Interviewer: The target is the MH2 domain of the Caenorhabditis elegans Smad protein daf-3: WGTIVYYEKNLQIGEKKCSRGNFHVDGGFICSENRYSLGLEPNPIREPVAFKVRKAIVDGIRFSYKKDGSVWLQNRMKYPVFVTSGYLDEQSGGLKKDKVHKVYGCASIKTFGFNVSKQIIRDALLSKQMATMYLQGKLTPMNYIYEKKTQEELRREATRTTDSLAKYCCVRVSFCKGFGEAYPERPSIHDCPVWIELKINIAYDFMDSICQYITNCFEPLGME

The starting minibinder is: GLKLEAMIFGDDYDDVKALYEELVKNKGSRDPDEVFADFLKNNDVKNPDVVFLFHMVALKVGLEHAKEILEEIEKQQ

Backbone model:
């Protein structure tokens, strides 16, 4: 149902597929169908702070993949973890990009909801297509809606990339070390010594399917 | 087709079904694009882009096939 990619700063160290509904990421030495243990993952250039954080993981975190396509995170550590996702940004009203959520030991948070994420992805990709058509003079039946948008809004929508939507398909977690506005020494998760990205298959598959469908629906069929 | 069913979910289904009904009522008497434009003006549509997508597909495949698409979406609810 997903893939966990393990990073230290900008360096990808390893990855593991999530096949079980309850999936652990911990500091142990034995991986299984329900566990990615980071303890044996090598890094020849590992920083001293990364050694400290890795020792602090111990019981780590648990992802719970629900039947409705939601993903919950439980922090099983005595130290906090720091979480971002496009889903969490949307639940915060969408005004603050990449809001960082501190999750204390024993706490749980809903990190991803498929129904929310698929609606955002669909709306963004459709508005991209409609803005493109409007700028080309090909959106006549909806002109009265799109003519009220500024040229800046239209161009932003028309130039939107799938990379900008990837955050609605994944969850990022930094162990022990915060990032963003509250931590000026680590403005990005890529400044964190030990972190992971959970990639969620149903969200990526949905985004790819919509991109293909929109392209096929609005492809010129000899309408020169 | 089958891919359109994956694009239409939740509250958008009701708006799309309502447009379909207006297109059927006005078949052969009005320009479908005028029917669509009036539908958007006279109704509080949540997502006009989704309703327009359905409209474009319904024009290409015909109202009989568009009805089959709506029935499939209803089964997925």
């Amino acid at each position: 149902w997903g893939t966990i990619v393990y990073y230290e700063k900008n360096l990808q160290i390893g990855e593991k597929k999530c096949s079980r509904g309850n999936f652990h990421v911990d500091g142990g030495f034995i991986c299984s169908e329900n566990r990615y243990s980071l303890g044996l993952e090598p890094n020849p250039i590992r920083e001293p702070v990364a050694f400290k954080v890795r020792k602090a993981i111990v019981d780590g975190i648990r992802f719970s993949y629900k039947k409705d396509g939601s993903v919950w995170l439980q922090n099983r550590m005595k130290y906090p973890v720091f979480v971002t996702s496009g889903y969490l940004d949307e639940q915060s009203g969408g005004l603050k990009k990449d809001k960082v959520h501190k999750v204390y030991g024993c706490a749980s948070i809903k990190t991803f909801g498929f129904n929310v994420s698929k609606q955002i992805i669909r709306d963004a990709l459709l508005s991209k297509q409609m803005a493109t058509m409007y700028l080309q003079g090909k959106l006549t039946p909806m002109n009265y809606i799109y003519e009220k948008k500024t040229q800046e809004e239209l161009r932003r929508e028309a130039t939107r990339t799938t990379d900008s939507l990837a955050k609605y398909c994944c969850v990022r977690v930094s162990f022990c070390k915060g990032f963003g506005e509250a931590y000026p020494e680590r403005p990005s998760i890529h400044d964190c010594p030990v972190w992971i990205e959970l990639k969620i298959n149903i969200a990526y598959d949905f985004m790819d399917s919509i991109c293909q469908y929109i392209t096929n629906c609005f492809e010129p069929l000899g309408m020169e | 087709g089958l891919k359109l069913e994956a694009m239409i979910f939740g509250d958008d289904y009701d708006d799309v079904k309502a447009l379909y009904e207006e297109l059927v009522k006005n078949k052969g008497s009005r320009d479908p694009d005028e029917v669509f434009a009036d539908f958007l003006k006279n109704n509080d549509v949540k997502n006009p882009d989704v309703v327009f997508l359905f409209h474009m597909v319904a024009l290409k495949v015909g109202l009989e096939h568009a009805k089959e698409i709506l029935e499939e979406i209803e089964k997925q609810q």

Designer: Every structure and binding outcome here is a computational prediction, not a measurement.

Interviewer: The first step is L4Y. Binder Leu4 rests against target Tyr213. Does predicted binding survive intact?

Designer: Yes, intact. The tyrosine meets target Asp205, Phe206 and Ser209 instead, apparently an even trade. Only improvements carry forward, so the starting design remains the baseline.

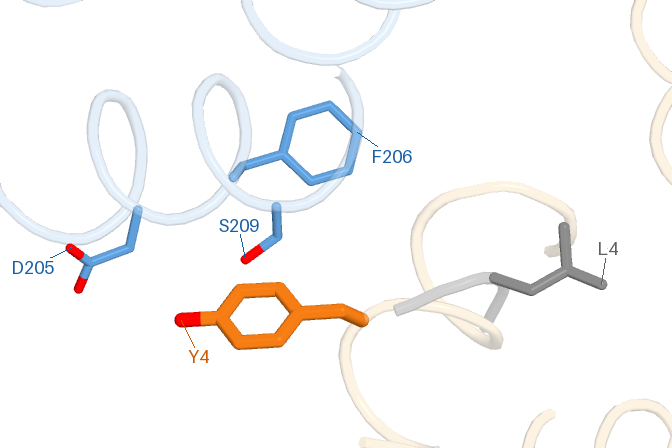
L4Y near target Asp205, Phe206 and Ser209, with the old binder overlaid on the new pose, the old side chain gray, the new orange and target residues blue. Throughout, dashed lines are the polar contacts of just the one model drawn; the description keeps to bonds found in a majority of the models.

Interviewer: Binder Lys60 hydrogen-bonds to the backbone of target Cys217. Is the K60M variant expected to bind worse?

Designer: No, about equally. Methionine only grazes Cys217, suggesting that bond is dispensable.

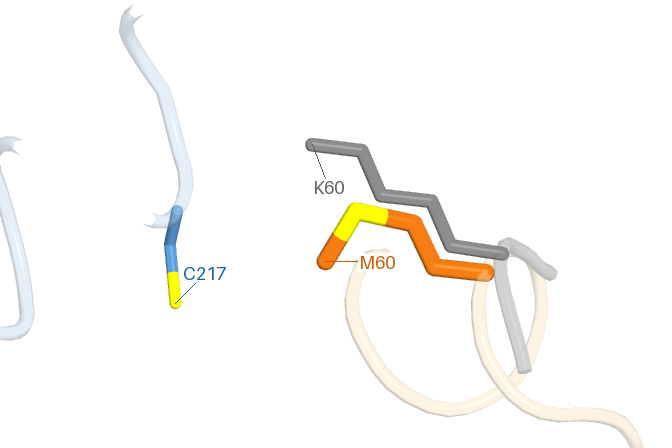
K60M beside target Cys217.

Interviewer: L4I again replaces the leucine against target Tyr213. Is it neutral for predicted binding?

Designer: Yes, neutral. Isoleucine hardly reaches Tyr213, so close packing from this position seems optional.

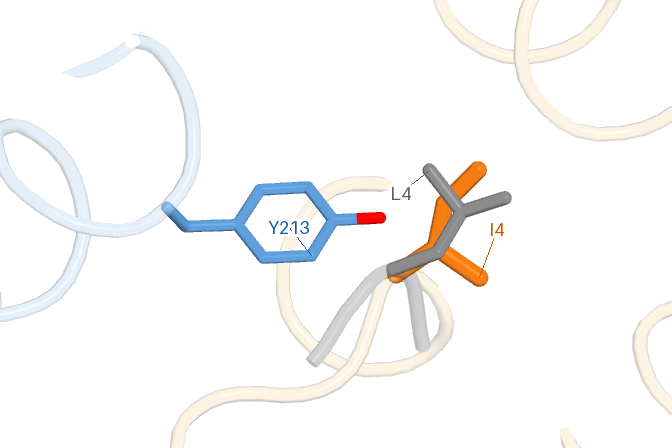
L4I beside target Tyr213.

Interviewer: In helix 4, binder Asp49 touches target Leu126 and Met130 and hydrogen-bonds to Tyr146. Does modelled binding survive D49Y?

Designer: Yes, and it improves, so D49Y joins the baseline. Tyrosine lies against target Leu126, Met130, Met142 and Tyr146 and hydrogen-bonds to Lys149. This greasy patch probably prefers an uncharged residue, since stripping water from a carboxylate is costly.

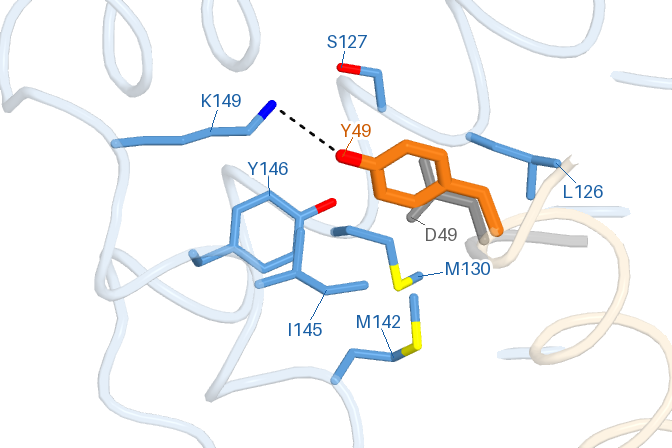
D49Y among target Leu126, Met130, Met142, Tyr146 and Lys149.

Interviewer: Binder Met56 leans on target Phe218. Is M56R predicted to bind worse?

Designer: No, about equally. Arginine keeps that contact and bonds to the backbone of target Cys217, but binder Lys60 loses contacts, perhaps cancelling any gain.

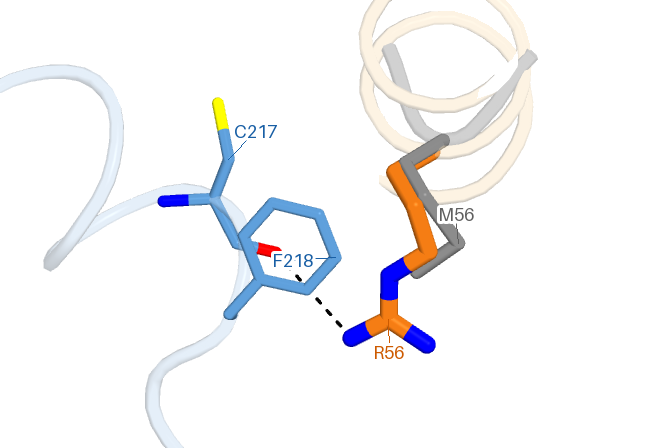
M56R beside target Cys217 and Phe218.

Interviewer: In helix 1, binder Met7 touches target Phe114 and Phe206, with a backbone bond to Lys118. Is M7L neutral?

Designer: No, it's predicted to be detrimental. Leucine contacts target Arg122, Phe206, Ile210 and Tyr213, while binder Leu4 loses its packing. The branched side chain may seat this helix less well than flexible methionine.

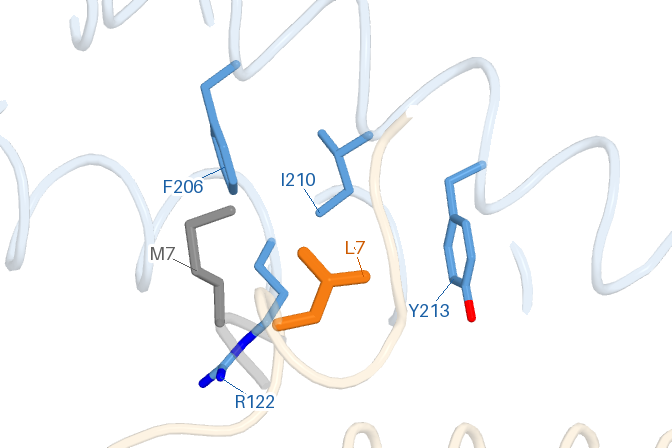
M7L near target Arg122, Phe206, Ile210 and Tyr213, with the old binder overlaid on the new pose.

Interviewer: Binder Glu5 hydrogen-bonds to target Tyr213, binder Asn47 to target Asp123, and binder Lys60 now to target Glu219's backbone. Does binding survive E5W, N47W and K60I together?

Designer: No, it weakens greatly in the prediction. The tryptophans still touch their partners and isoleucine meets target Pro220, but those hydrogen bonds vanish. Losing polar pairings may explain it, though no single edit can be blamed.

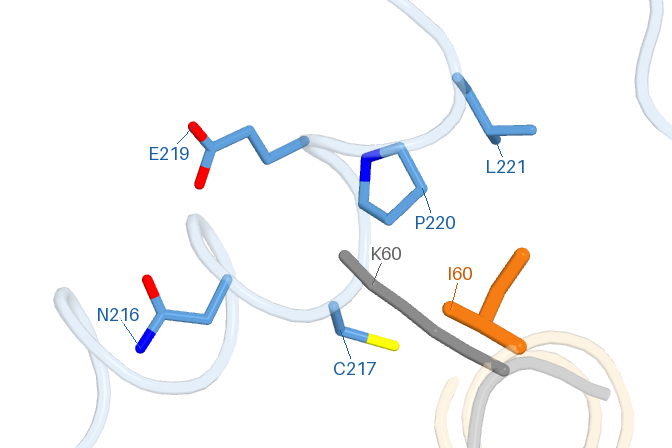
K60I near target Cys217, Glu219 and Pro220.

Interviewer: Binder Leu40 touches target Tyr144, while binder Tyr49 and Phe52 cover the patch around target Met130 and Met142. Will a variant with L40W, Y49W and F52W bind worse?

Designer: Yes, it's modelled as worse. All the tryptophans reach target Met142, but binder Phe36 loses its contact there. Together they may crowd the patch.

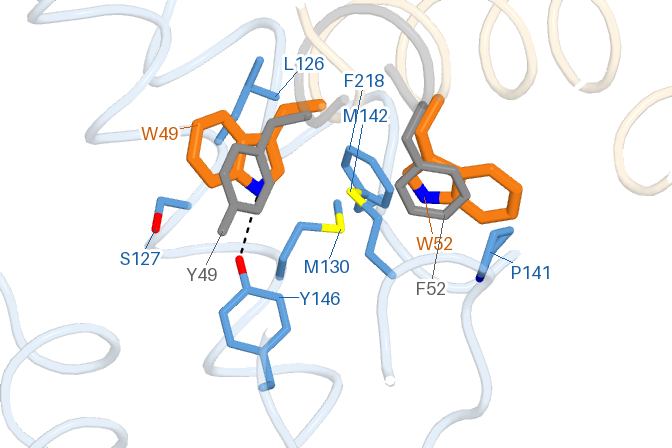
Y49W and F52W near target Leu126, Met130, Met142 and Phe218.

Interviewer: Y49F removes the hydroxyl from the tyrosine bonded to target Lys149. Is that neutral for computed binding?

Designer: Yes, neutral. Phenylalanine still covers target Leu126, Met130, Met142 and Tyr146, suggesting that nonpolar packing matters more than the bond.

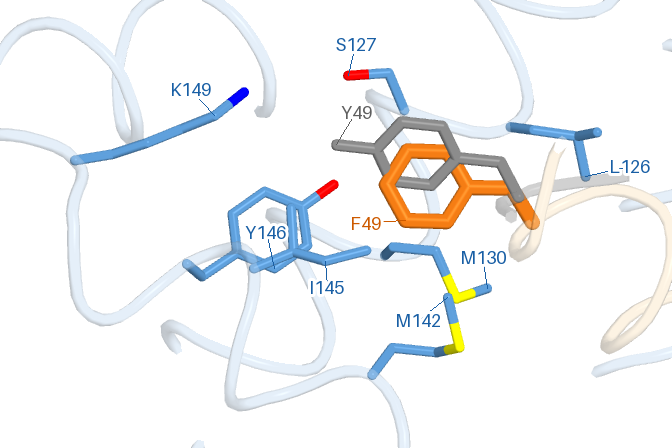
Y49F among target Leu126, Met130, Met142 and Tyr146.

Interviewer: Asp12, in a binder loop, forms a salt bridge with target Arg122. Does predicted binding survive D12E?

Designer: Yes, and it improves, so D12E enters the baseline. Glutamate makes the same bridge. Its longer reach might help, but the contacts don't explain the gain.

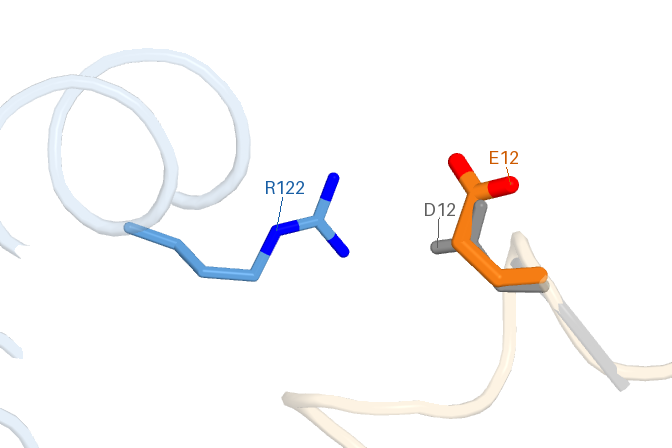
D12E beside target Arg122.

Interviewer: Next come L40I, V57T and E68K. Binder Leu40 touches target Tyr144, binder Val57 touches target Tyr213, and binder Glu68 has no stable partner. Is this variant expected to bind worse?

Designer: No, about equally. Isoleucine lets go of the target, threonine hydrogen-bonds to Tyr213, and lysine stays unengaged. Loss and gain may balance.

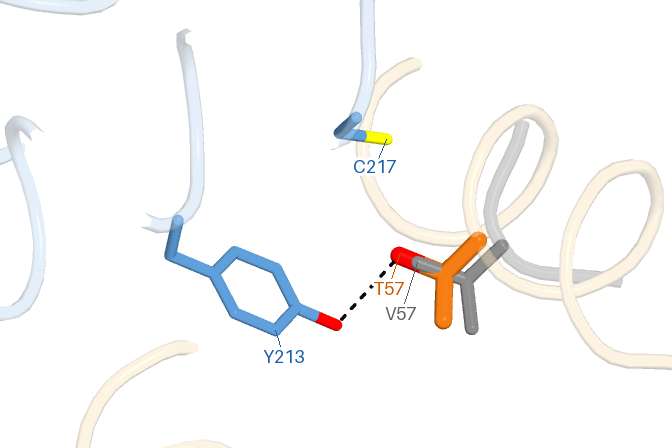
V57T beside target Tyr213 and Cys217.

Interviewer: Binder Glu5 both lies against target Tyr213 and hydrogen-bonds to it. Is E5L neutral?

Designer: No, it's computed to be detrimental. Leucine keeps the packing but cannot make the bond, and binder Glu12 loses its salt bridge. Glu5 may help hold helix 1 in position.

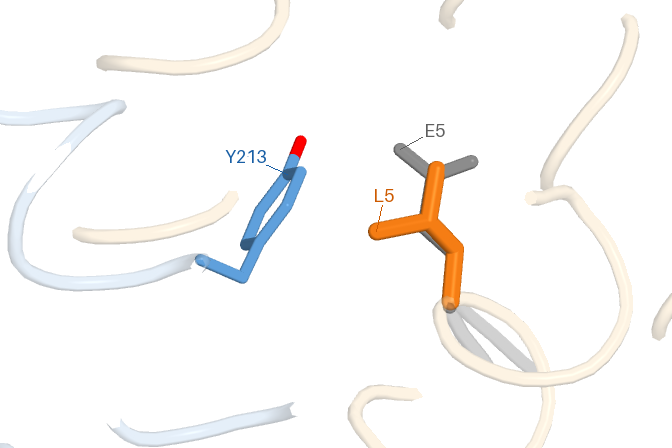
E5L beside target Tyr213.

Interviewer: Binder Tyr49 and Phe52 share target Met130 and Met142, and binder Val57 meets target Tyr213. Does modelled binding survive Y49Q, F52Y and V57T?

Designer: No, it weakens, and the pose shifts. Glutamine bonds to target Ser127 and Tyr146 but leaves Met142, the new tyrosine keeps similar packing, and threonine bonds to target Tyr213. Added polarity may suit the greasy patch poorly, though the edits aren't separated.

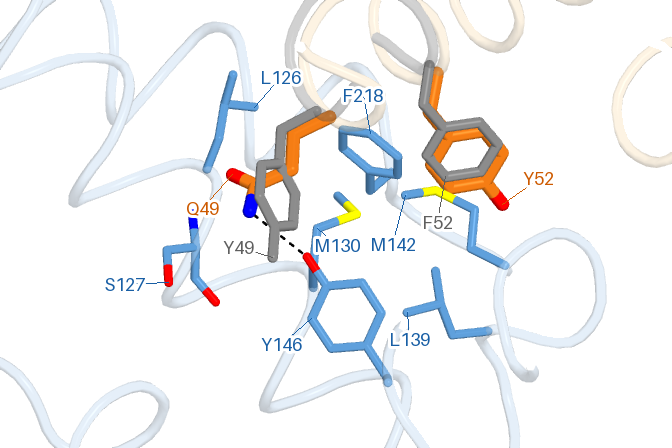
Y49Q and F52Y near target Ser127, Met130, Met142 and Tyr146.

Interviewer: Binder Met7 touches target Phe114 and Phe206, while binder Val50 and Val57 touch target Arg122 and Tyr213, respectively. Is a variant with M7D, V50Y and V57W predicted to bind worse?

Designer: Yes, far worse, with no reliable pose to read contacts from. A charge facing aromatic rings and bulky replacements for small valines are both plausible causes.

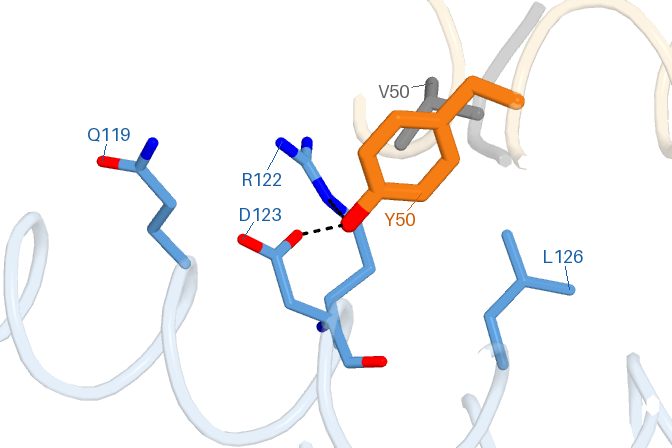
V50Y near target Gln119, Arg122, Asp123 and Leu126.

Interviewer: Binder Glu12 pairs with target Arg122, binder Tyr49 covers the methionine patch and bonds to target Tyr146, and binder Val57 meets target Tyr213. Are E12N, Y49P and V57T together neutral?

Designer: No, they're slightly beneficial in the prediction, and all join the baseline. Asparagine only brushes Arg122, threonine bonds to Tyr213, and proline keeps target Leu126, Met130 and Met142. Proline often fits near a helix's start, as it may here, but no edit earns individual credit.

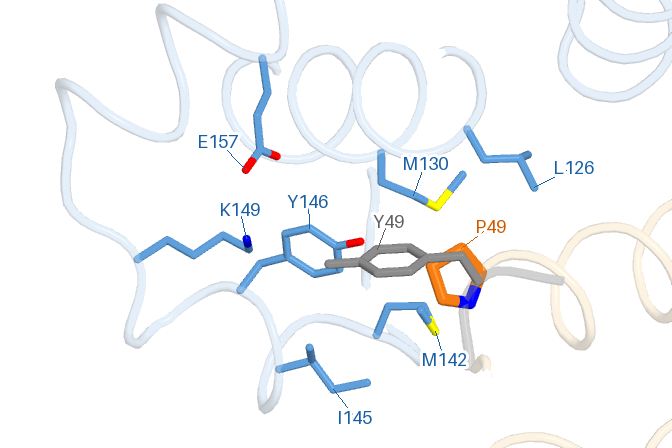
Y49P among target Leu126, Met130, Met142 and Tyr146.

Interviewer: Binder Ile8 touches target Ile210 and Tyr213, binder Phe52 the methionine patch, and binder Leu53 target Leu126, Tyr213, Ile214, Cys217 and Phe218. Does computed binding survive I8V, F52W and L53M?

Designer: No, it weakens. Tryptophan adds target Met133 and Leu139, but valine loses Tyr213, and methionine loses Ile214, Cys217 and Phe218. Poorer packing along that target helix probably outweighs the additions.

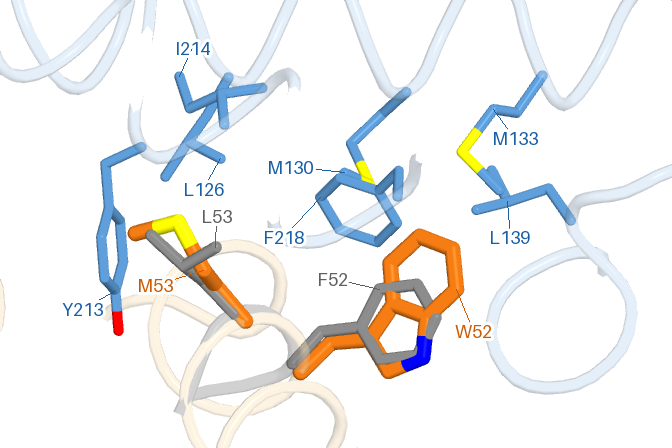
F52W and L53M near target Met133, Leu139, Tyr213, Ile214 and Phe218.

Interviewer: Binder Glu68, in helix 5, makes no lasting target contact. Is E68K alone expected to bind worse?

Designer: No, about equally. Lysine makes none either, presumably being too far away.

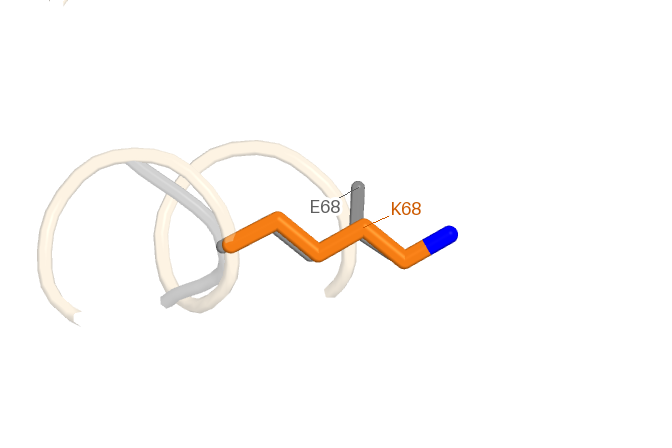
E68K, with no target residue close enough to draw.

Interviewer: Binder Asn12 just skims target Arg122. Is N12V neutral for predicted binding?

Designer: Yes, neutral. Valine finds no stable partner, so that light touch probably contributes little.

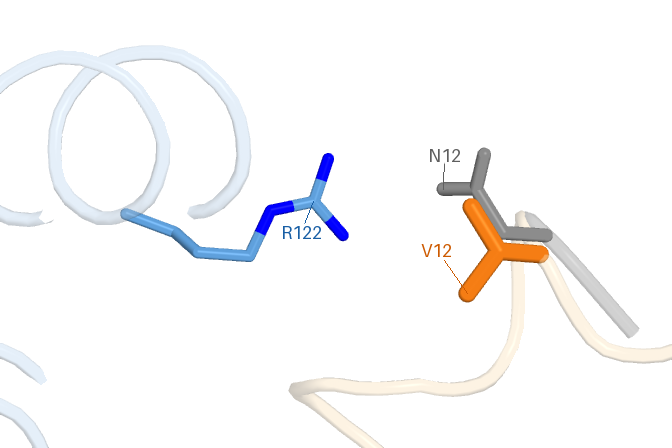
N12V near target Arg122.

Interviewer: N12E replaces that same asparagine by target Arg122. Does modelled binding survive intact?

Designer: Yes, intact, without improving. The salt bridge returns, but binder Asp11 switches from target Arg122 to Lys118. The neighbouring acids may simply substitute for each other.

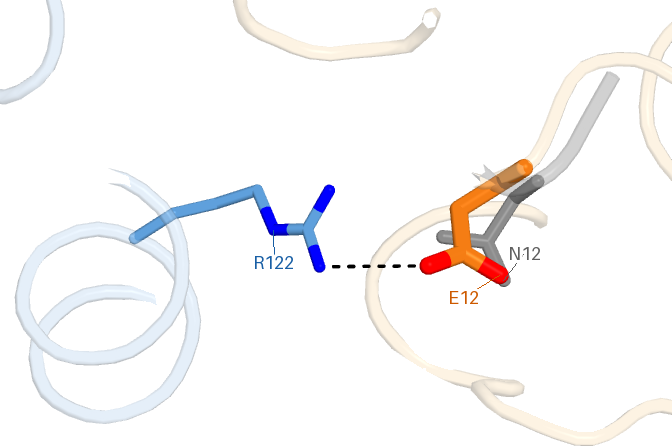
N12E beside target Arg122.

Interviewer: Which design comes out best overall?

Designer: The baseline carrying D12N, D49P and V57T relative to the start. It is predicted to bind far better than the start, with a confidently modelled interface: GLKLEAMIFGDNYDDVKALYEELVKNKGSRDPDEVFADFLKNNDVKNPPVVFLFHMTALKVGLEHAKEILEEIEKQQ

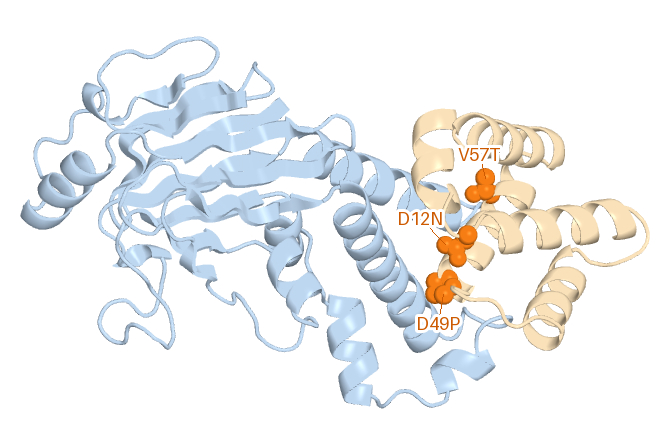
The final complex, with the target pale blue, the binder pale orange and side chains that differ from the start as orange spheres.

Interviewer: What does this target want from a binder?

Designer: The predictions favor a largely nonpolar face on helix 4. Binder position 49 does well with tyrosine, phenylalanine or, alongside other edits, proline against target Leu126, Met130 and Met142. Binder Val50, Phe52 and Leu53 extend that face from target Arg122 to Phe218, and position 57 accepts valine or threonine against target Tyr213.

On helix 1, they favor binder Met7 against target Phe114 and Phe206, binder Ile8 against target Ile210, and binder Glu5 bonding to target Tyr213. Polar contacts complete the interface, with binder Asn47 at target Asp123 and an acidic loop residue, at position 11 or 12, at target Arg122.

They disfavor aspartate at binder position 49, leucine at 5 or 7, and combinations that pile on bulky rings or put polar groups against the greasy patches.